The target is a cupin domain-containing protein from Pseudomonadota.

Target sequence: MTFETRLFDVGMDALRQSHLRNEQVFDLVPGQNKDIWQSFNAEGGVPFYPAPGSTLFRFFILSPPDEALTADDWEGIADQFFTQSGIEHCRVDTSRHPLMHATPTEDCVMLLSGHAQLILDKGEPVELRPFDVVRQRKTNHSWVNLGPGPAVFISLMHGVR

Starting minibinder sequence: MKEYPTGNPFYTVYEFTLPFRLSLVDGEVHKIRVIAEVTNDPEREVYVFFVILEDNTLVEVTPEEDEELARLVKKLLEEAEQ

In silico complex, binder last:
Amino acid sequence: MTFETRLFDVGMDALRQSHLRNEQVFDLVPGQNKDIWQSFNAEGGVPFYPAPGSTLFRFFILSPPDEALTADDWEGIADQFFTQSGIEHCRVDTSRHPLMHATPTEDCVMLLSGHAQLILDKGEPVELRPFDVVRQRKTNHSWVNLGPGPAVFISLMHGVR
Amino acid sequence: MKEYPTGNPFYTVYEFTLPFRLSLVDGEVHKIRVIAEVTNDPEREVYVFFVILEDNTLVEVTPEEDEELARLVKKLLEEAEQ
Repeated sequence: MTFETRLFDVGMDALRQSHLRNEQVFDLVPGQNKDIWQSFNAEGGVPFYPAPGSTLFRFFILSPPDEALTADDWEGIADQFFTQSGIEHCRVDTSRHPLMHATPTEDCVMLLSGHAQLILDKGEPVELRPFDVVRQRKTNHSWVNLGPGPAVFISLMHGVR
Repeated sequence: MKEYPTGNPFYTVYEFTLPFRLSLVDGEVHKIRVIAEVTNDPEREVYVFFVILEDNTLVEVTPEEDEELARLVKKLLEEAEQ
């Protein structure tokens, strides 16, 4: 299943009257982030997390994990994730899941579709259903799709200052 | 001192290990790892991202401690470049 989102840009004319300036359509693709607003210019690519004092508004979509993957497969996936995302410094403690990470941000994250878990350093994984909201600041975590379909998240991230 | 590759030309991420008093933990001196972003311009702005205890526990610091750590990171970085 694919997800489509529309972005409506609204502006104000010289007489201070609101009007629709533009409409854009995006496909939401599993395994890829889709950034829909940011308070900074992203020359040379979009960072994994916003710079200090900056804000990023983002969809991210997770596919269900392939149950055939071995522990060695997961180690390789994790190494690639941290290296290609440029966030080795965010790999604080992966004892509970190979993809656990912390970012230097305050986040508000909502599950929009699907079924997921939030893994933390302590306690049972937190089961998430659509419209559940997670607020976090610099906390070590991992998101896990419980399947069977894609887990679609929207996130507001603010870089720490 | 450790430097982390990020692929971003506008800043560099460093890790330092140093003794530091942590009022929000227990008021005692701890051997901590500090992970910080430093901008690659002449101002060299320092943003402390993580303060980590020896057992890998992420901890918060006060605003005053954050400012002191930023100054210490800048000093240590300048010393390492000599």

All structures and effects on binding described here are computed predictions, not laboratory measurements.

## Mutant 1: Y4L, F10E, I52M, L58Q

As long as Y4L, F10E, I52M and L58Q are included together, the binder is predicted to fall far behind the starting design. That design remains the reference, meaning the best so far and the base for the next mutant.

In the reference, binder Y4 rests against target E88 and H89, while binder F10 grazes target E43. Binder I52 and L58 both cover target V92, and L58 also reaches target N140. The mutant cannot be placed reliably on the target. Losing an aromatic ring and making a nonpolar contact polar could each hurt, but their effects cannot be separated here.

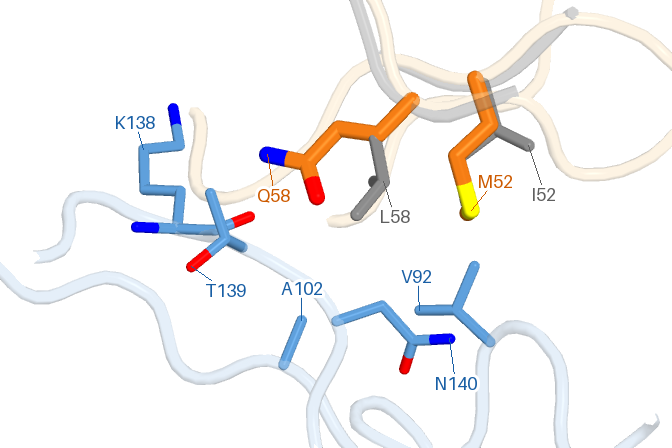
L58Q and I52M are overlaid on the reference pose near target V92 and N140, with old side chains gray, new ones orange and target residues blue. These views use one predicted model apiece and draw its polar contacts as dashes; the discussion ignores those that don't recur across predictions.

## Mutant 2: Y47A, F49E

Looking at Y47A and F49E, the predicted binding verdict is strongly unfavorable. Both sit on the binder's fourth strand, where Y47 lies against target P52 and R161. Binder F49 touches target Y49, P52 and P104 and makes a backbone hydrogen bond to target K138. With both rings gone, no dependable complex emerges. Aromatic rings pack well against proline, so lost packing is a plausible cause, though neither substitution can be singled out.

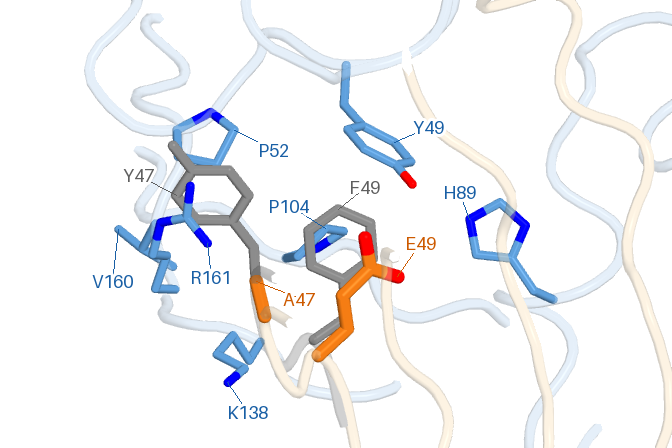
F49E and Y47A are shown with target Y49, P52, P104, K138 and R161.

## Mutant 3: E37Y, F50W, L58F, E60F

Per the model, combining E37Y, F50W, L58F and E60F probably lowers affinity sharply. Binder F50 normally nestles among target C90, A102, T103 and P104, with binder L58 on target V92 and N140. Binder E37 meets target P52, and binder E60 forms a salt bridge with target R137. The mutant has no clear docking position, perhaps because of crowding, the lost charge pair, or both.

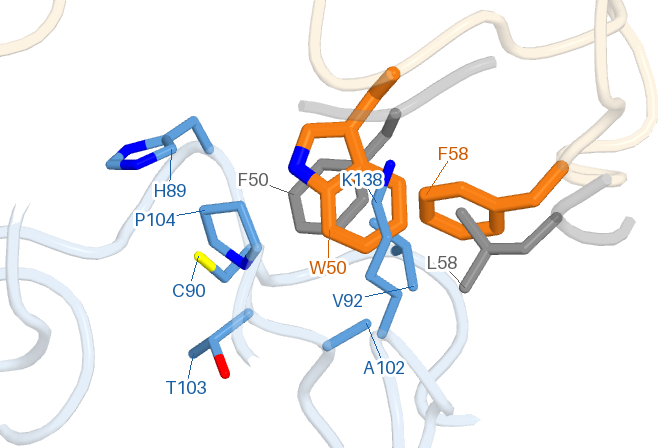
F50W and L58F are shown with target C90, V92, A102, T103 and P104.

## Mutant 4: I35V, Y47F

With I35V and Y47F, predicted binding improves over the reference, and both substitutions are carried forward.

On the binder's third strand, V35 is one carbon smaller than isoleucine and now only brushes target H89. Binder F47 keeps the tyrosine's contacts with target P52 and R161, suggesting that the ring does the work and the hydroxyl is dispensable. No new contact explains the gain, which could come from either substitution.

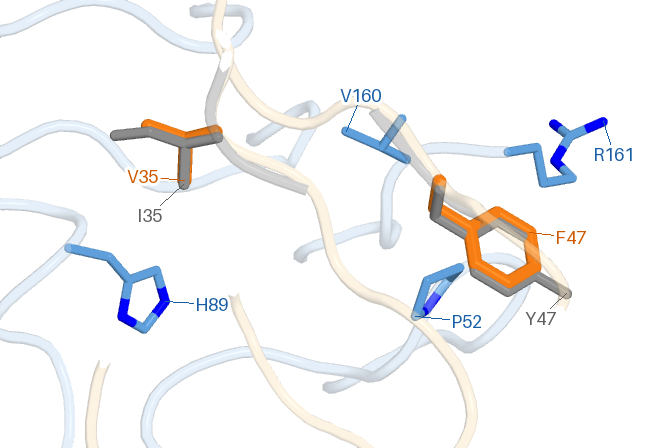
Y47F and I35V are shown with target P52, H89 and R161.

## Mutant 5: Y4R

As long as it carries Y4R, the binder is expected to underperform the reference by a wide margin. Y4, on the binder's first strand, leans on E88 and H89 in a target helix. Arginine might seem a natural partner for the glutamate, yet the model finds no trustworthy binding arrangement. This isolated change suggests that the flat tyrosine ring offers something a flexible, charged side chain cannot.

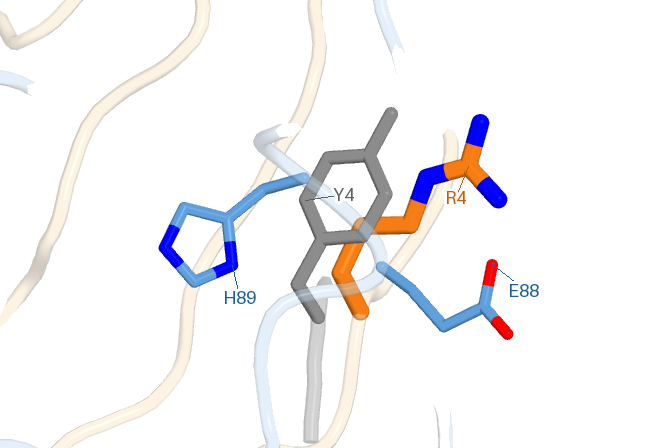
Y4R is shown beside target E88 and H89.

## Mutant 6: F10N, Y11I, V13Y, L58Y

For F10N, Y11I, V13Y and L58Y, the computed verdict on binding is very unfavorable. In the reference, binder F10 contacts target E43, binder Y11 skims target Y49, and binder V13 meets target H89. Binder L58 covers target V92 and N140. The mutant's placement is too uncertain to assign new contacts. Tyrosine may be too bulky for the two aliphatic sites, but two other rings vanish at the same time.

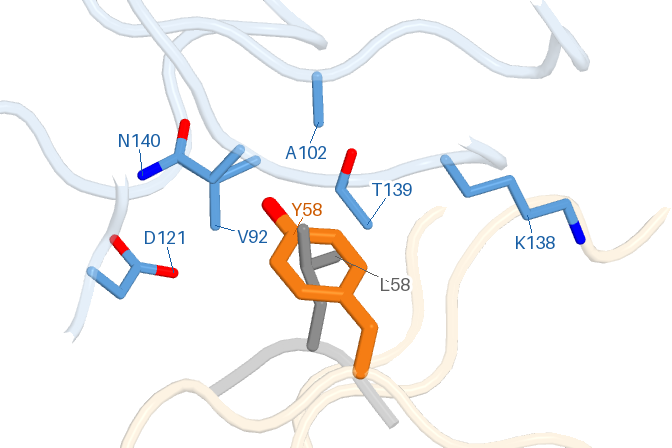
L58Y is shown with target V92, K138 and N140.

## Mutant 7: F49D

According to the model, F49D probably causes a large drop in affinity. The binder's F49 ring lies against target Y49 and P104, while its backbone bonds to target K138. With a short, charged aspartate there, no reliable pose is found. The likely reading is that this reference depends on the ring's packing and has nothing to make up for its loss.

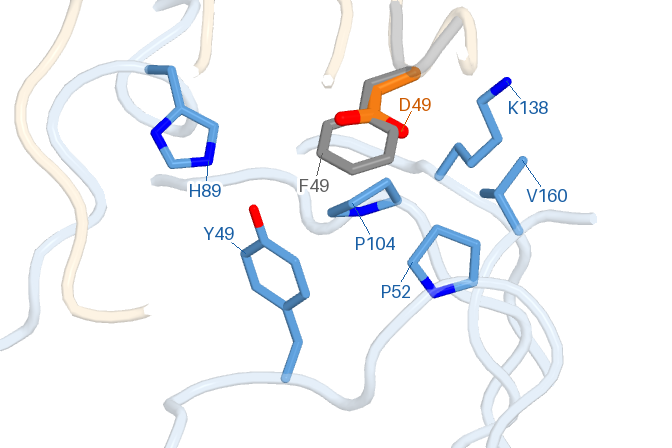
F49D is overlaid on the reference pose near target Y49, P104 and K138.

## Mutant 8: P5Q, V13N, F50Y, L58M

With P5Q, V13N, F50Y and L58M, modelled binding deteriorates severely. Binder P5 has only a glancing contact with target G86, but binder V13, F50 and L58 supply nonpolar packing around target H89, P104 and V92, respectively. The mutant yields no convincing complex. Burying polar groups at binder positions 13 and 50 may be costly, since they must shed water, although neither change is tested alone.

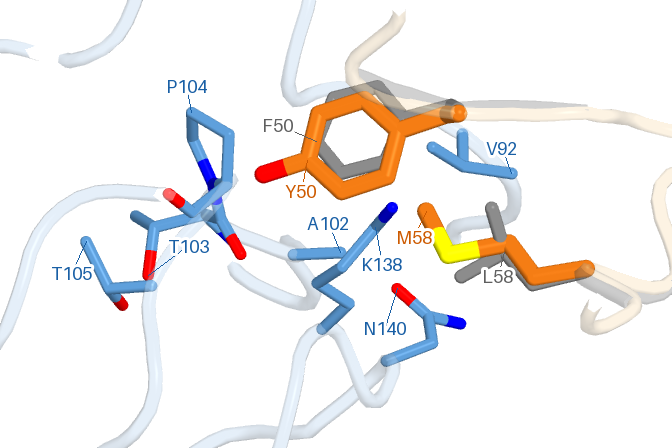
F50Y and L58M are overlaid on the reference pose near target V92, A102, P104 and N140.

## Mutant 9: E60L

With E60L included, the binder is predicted to trail the reference badly. E60 sits in a binder loop and pairs with target R137. Leucine cannot form that salt bridge, and the binder's position on the target becomes uncertain. The charge pair appears to help anchor this particular pose, though placing a nonpolar group in the loop could also be a burden.

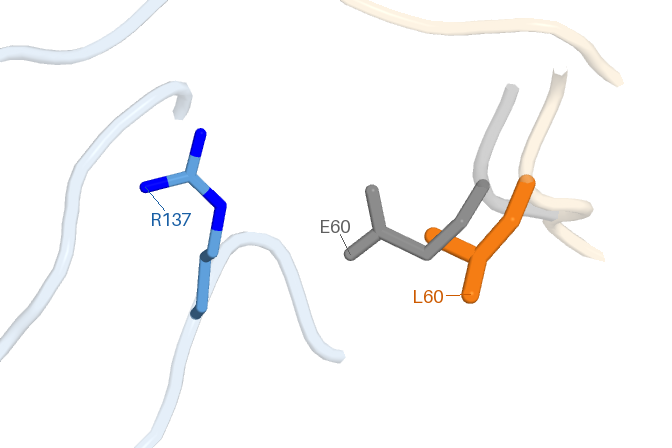
E60L is shown beside target R137.

## Mutant 10: E37Q

Looking at E37Q, the predicted binding verdict is favorable, and this mutant becomes the reference. On the binder's third strand, E37 presses against target P52, whereas Q37 touches it only lightly. The contacts alone do not explain the gain. Glutamine keeps roughly the same shape without the charge, which may be easier to accommodate beside a nonpolar proline.

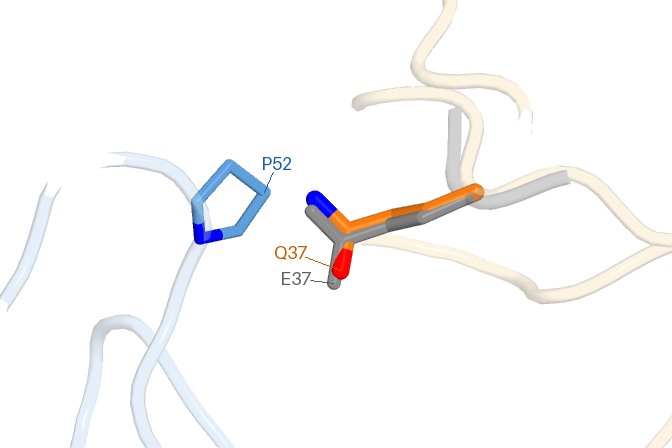
E37Q is shown beside target P52.

## Mutant 11: F10R, F50Y

Per the model, F10R with F50Y probably lowers affinity greatly. Binder F10 rests on target E43, and binder F50 is surrounded by target H89, C90, A102, T103 and P104. Although arginine could in principle pair with the glutamate, no credible pose results. Both mutants containing F50Y fare poorly, consistent with a site that has little room for a hydroxyl, but the accompanying substitutions leave this unproven.

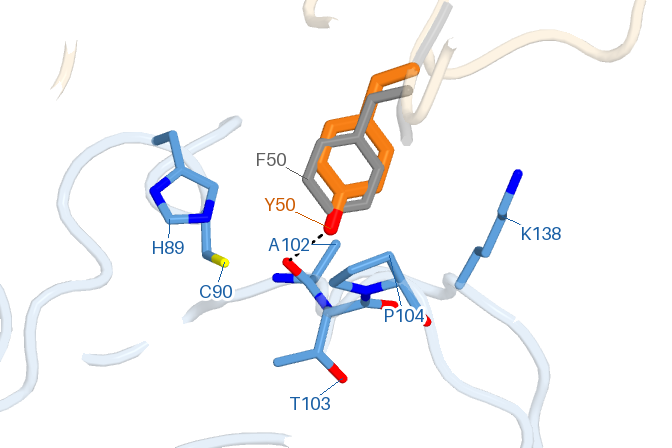
F50Y is shown with target H89, C90, A102, T103 and P104.

## Mutant 12: F49W

With F49W, computed binding deteriorates steeply versus the reference. Binder W49 retains the contacts with target Y49 and P104 and the backbone bond to target K138, and it also reaches target H89. However, binder F47 loses target P52, and binder F50 loses target H89. The larger ring seems to gain its contact at its neighbors' expense, which is a reason to inspect the whole interface after any substitution.

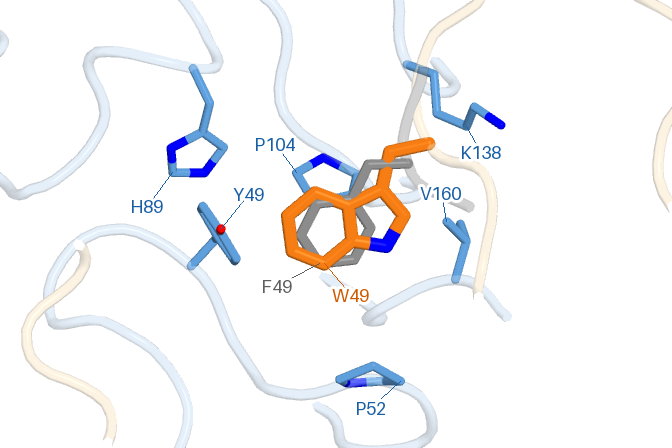
F49W is shown with target Y49, P52, H89, P104 and K138.

## Mutant 13: G7N, F10G, T39S, F49D

As long as G7N, F10G, T39S and F49D are included together, the binder is expected to outbind the reference. All four are carried forward.

Where glycine had no lasting contact, binder N7 now hydrogen bonds to the backbone of target Q84 and S85. Binder G10 gives up target E43, and position 39 still has no steady partner. Binder D49 keeps target P104 and the backbone bond to target K138 but no longer touches target Y49.

The pose also shifts. Binder N8 bonds to the backbone of target Y49, and binder Y11 settles on target A51 and P52. Meanwhile, binder F50, L58 and E60 release target H89, N140 and R137, respectively.

F49D was very damaging alone, so context evidently matters. The new loop bonds may compensate for the missing ring, but no single substitution can take the credit.

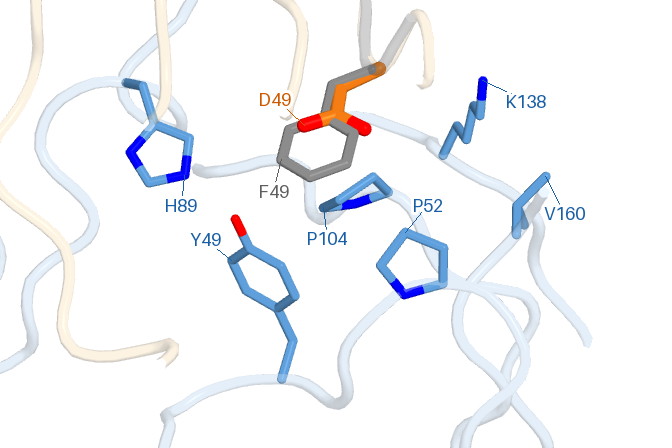
F49D is shown with target Y49, P52, P104 and K138.

## Mutant 14: N7D, D49N

For N7D and D49N, the modelled binding verdict is unfavorable. Binder D7 touches target P47 instead of bonding to target Q84 and S85, while binder N49 keeps the aspartate's contacts. Binder N8 trades its bond to target Y49 for contact with target A51, and binder V35 loses target H89. Asparagine can donate hydrogen bonds to backbone carbonyls, which a charged aspartate side chain cannot. That points to position 7, without excluding D49N.

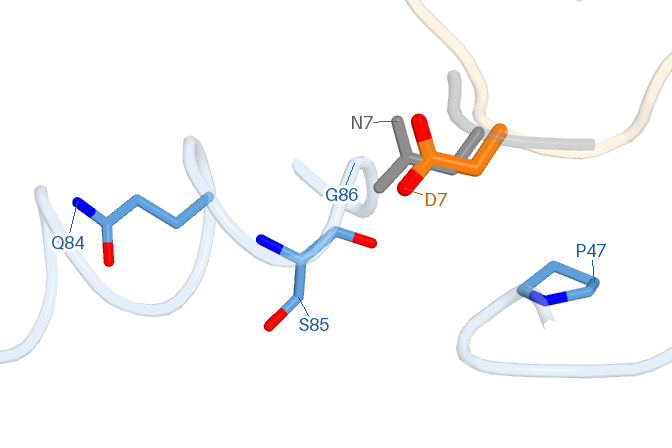
N7D is shown with target P47, Q84 and S85.

## Mutant 15: D49L

The model indicates that D49L probably cuts affinity substantially. Binder L49 preserves the contact with target P104 and the backbone bond to target K138, yet the pose moves. Binder N8 switches from target Y49 to G45, and binder Y11 leaves target A51 and P52 for E43 and G44. A nonpolar residue is therefore no automatic gain here, and leucine seems to pull the binder out of its more favorable alignment.

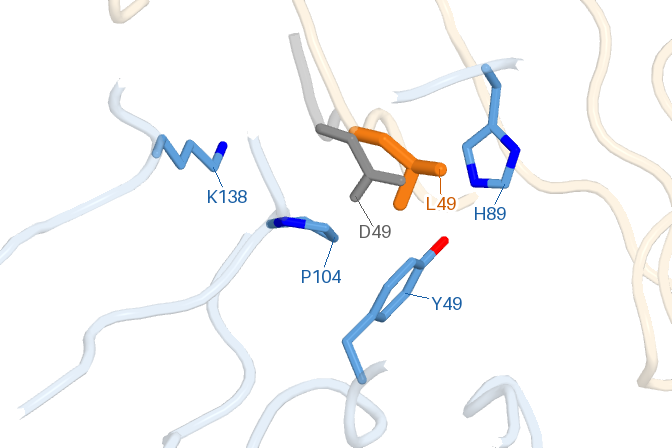
D49L is shown with target Y49, H89, P104 and K138.

## Mutant 16: Y4L, Q37F

With Y4L and Q37F, predicted binding falls far below the reference. Binder Y4 lies on target E88 and H89, and binder Q37 on target P52, but the mutant has no well-defined pose. Every mutant that replaces Y4 does poorly, making its lost ring a reasonable suspect. A bulky ring at position 37 may contribute too.

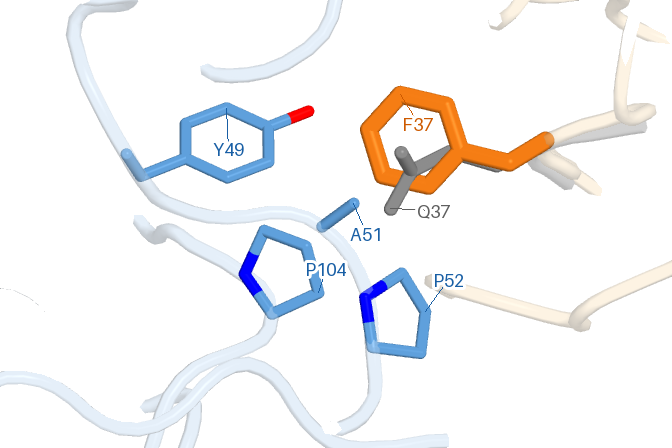
Q37F is shown with target Y49, A51, P52 and P104.

## Mutant 17: I52N, D55E

As long as it contains I52N and D55E, the binder is predicted to lag far behind the reference. Binder I52 fits against target V92, which N52 scarcely reaches. Binder E55 loses the aspartate's faint contact with target D93, and binder N56 loses that partner too. Binder F50 picks up target V92, apparently without making up the difference. Weaker nonpolar packing and a disturbed loop are both plausible causes.

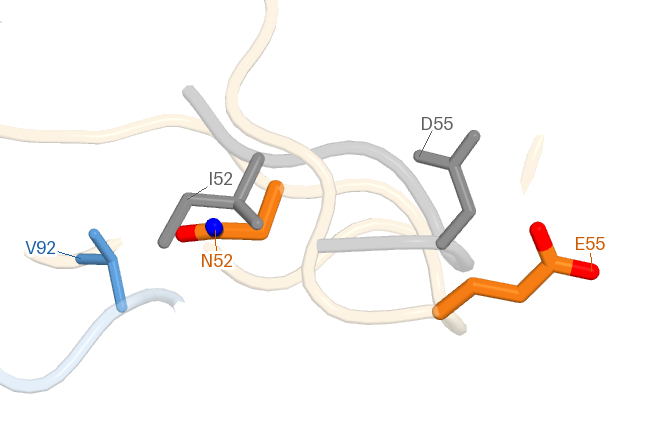
I52N and D55E are shown with target V92.

## The final design

The best design is mutant 13, with predicted binding far better than the start. It carries G7N, F10G, I35V, E37Q, T39S, Y47F and F49D.

Final sequence: MKEYPTNNPGYTVYEFTLPFRLSLVDGEVHKIRVVAQVSNDPEREVFVDFVILEDNTLVEVTPEEDEELARLVKKLLEEAEQ

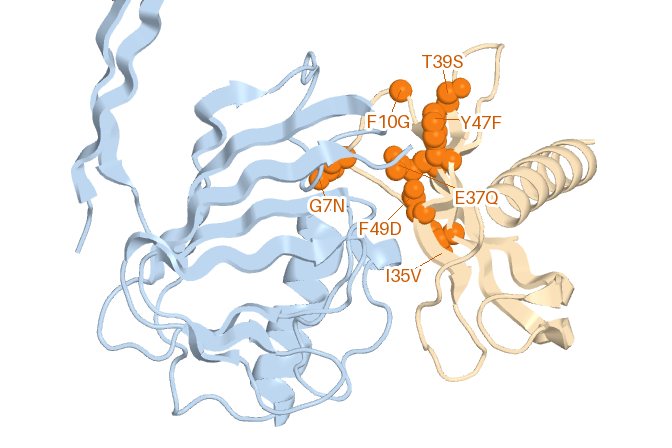
The final complex shows the target in pale blue and the binder in pale orange, with side chains that differ from the start as orange spheres.

## What this target wants

The predictions favor a binder whose fourth strand makes backbone hydrogen bonds to target K138 through positions 48 and 49, flanked by nonpolar packing. Phenylalanine suits binder position 47, against target P52 and R161, and position 50, among target C90, A102, T103 and P104. The aliphatic binder residues I52 and L58 cover target V92.

At target H89, the favored arrangement is aromatic binder Y4 supported by the small V13 and V35. Binder N7 and N8 supply amides for bonding to the target backbone, while binder Y11 and neutral Q37 meet target P52. Binder position 49 depends on context: phenylalanine is preferred in the earlier pose, and aspartate works alongside G7N, F10G and T39S.

The predictions disfavor Y4R, tryptophan or leucine at binder position 49, and E60L while the salt bridge to target R137 is present. They also caution against bulkier or more polar side chains at binder positions 13, 50, 52 and 58, though that evidence comes only from combined substitutions.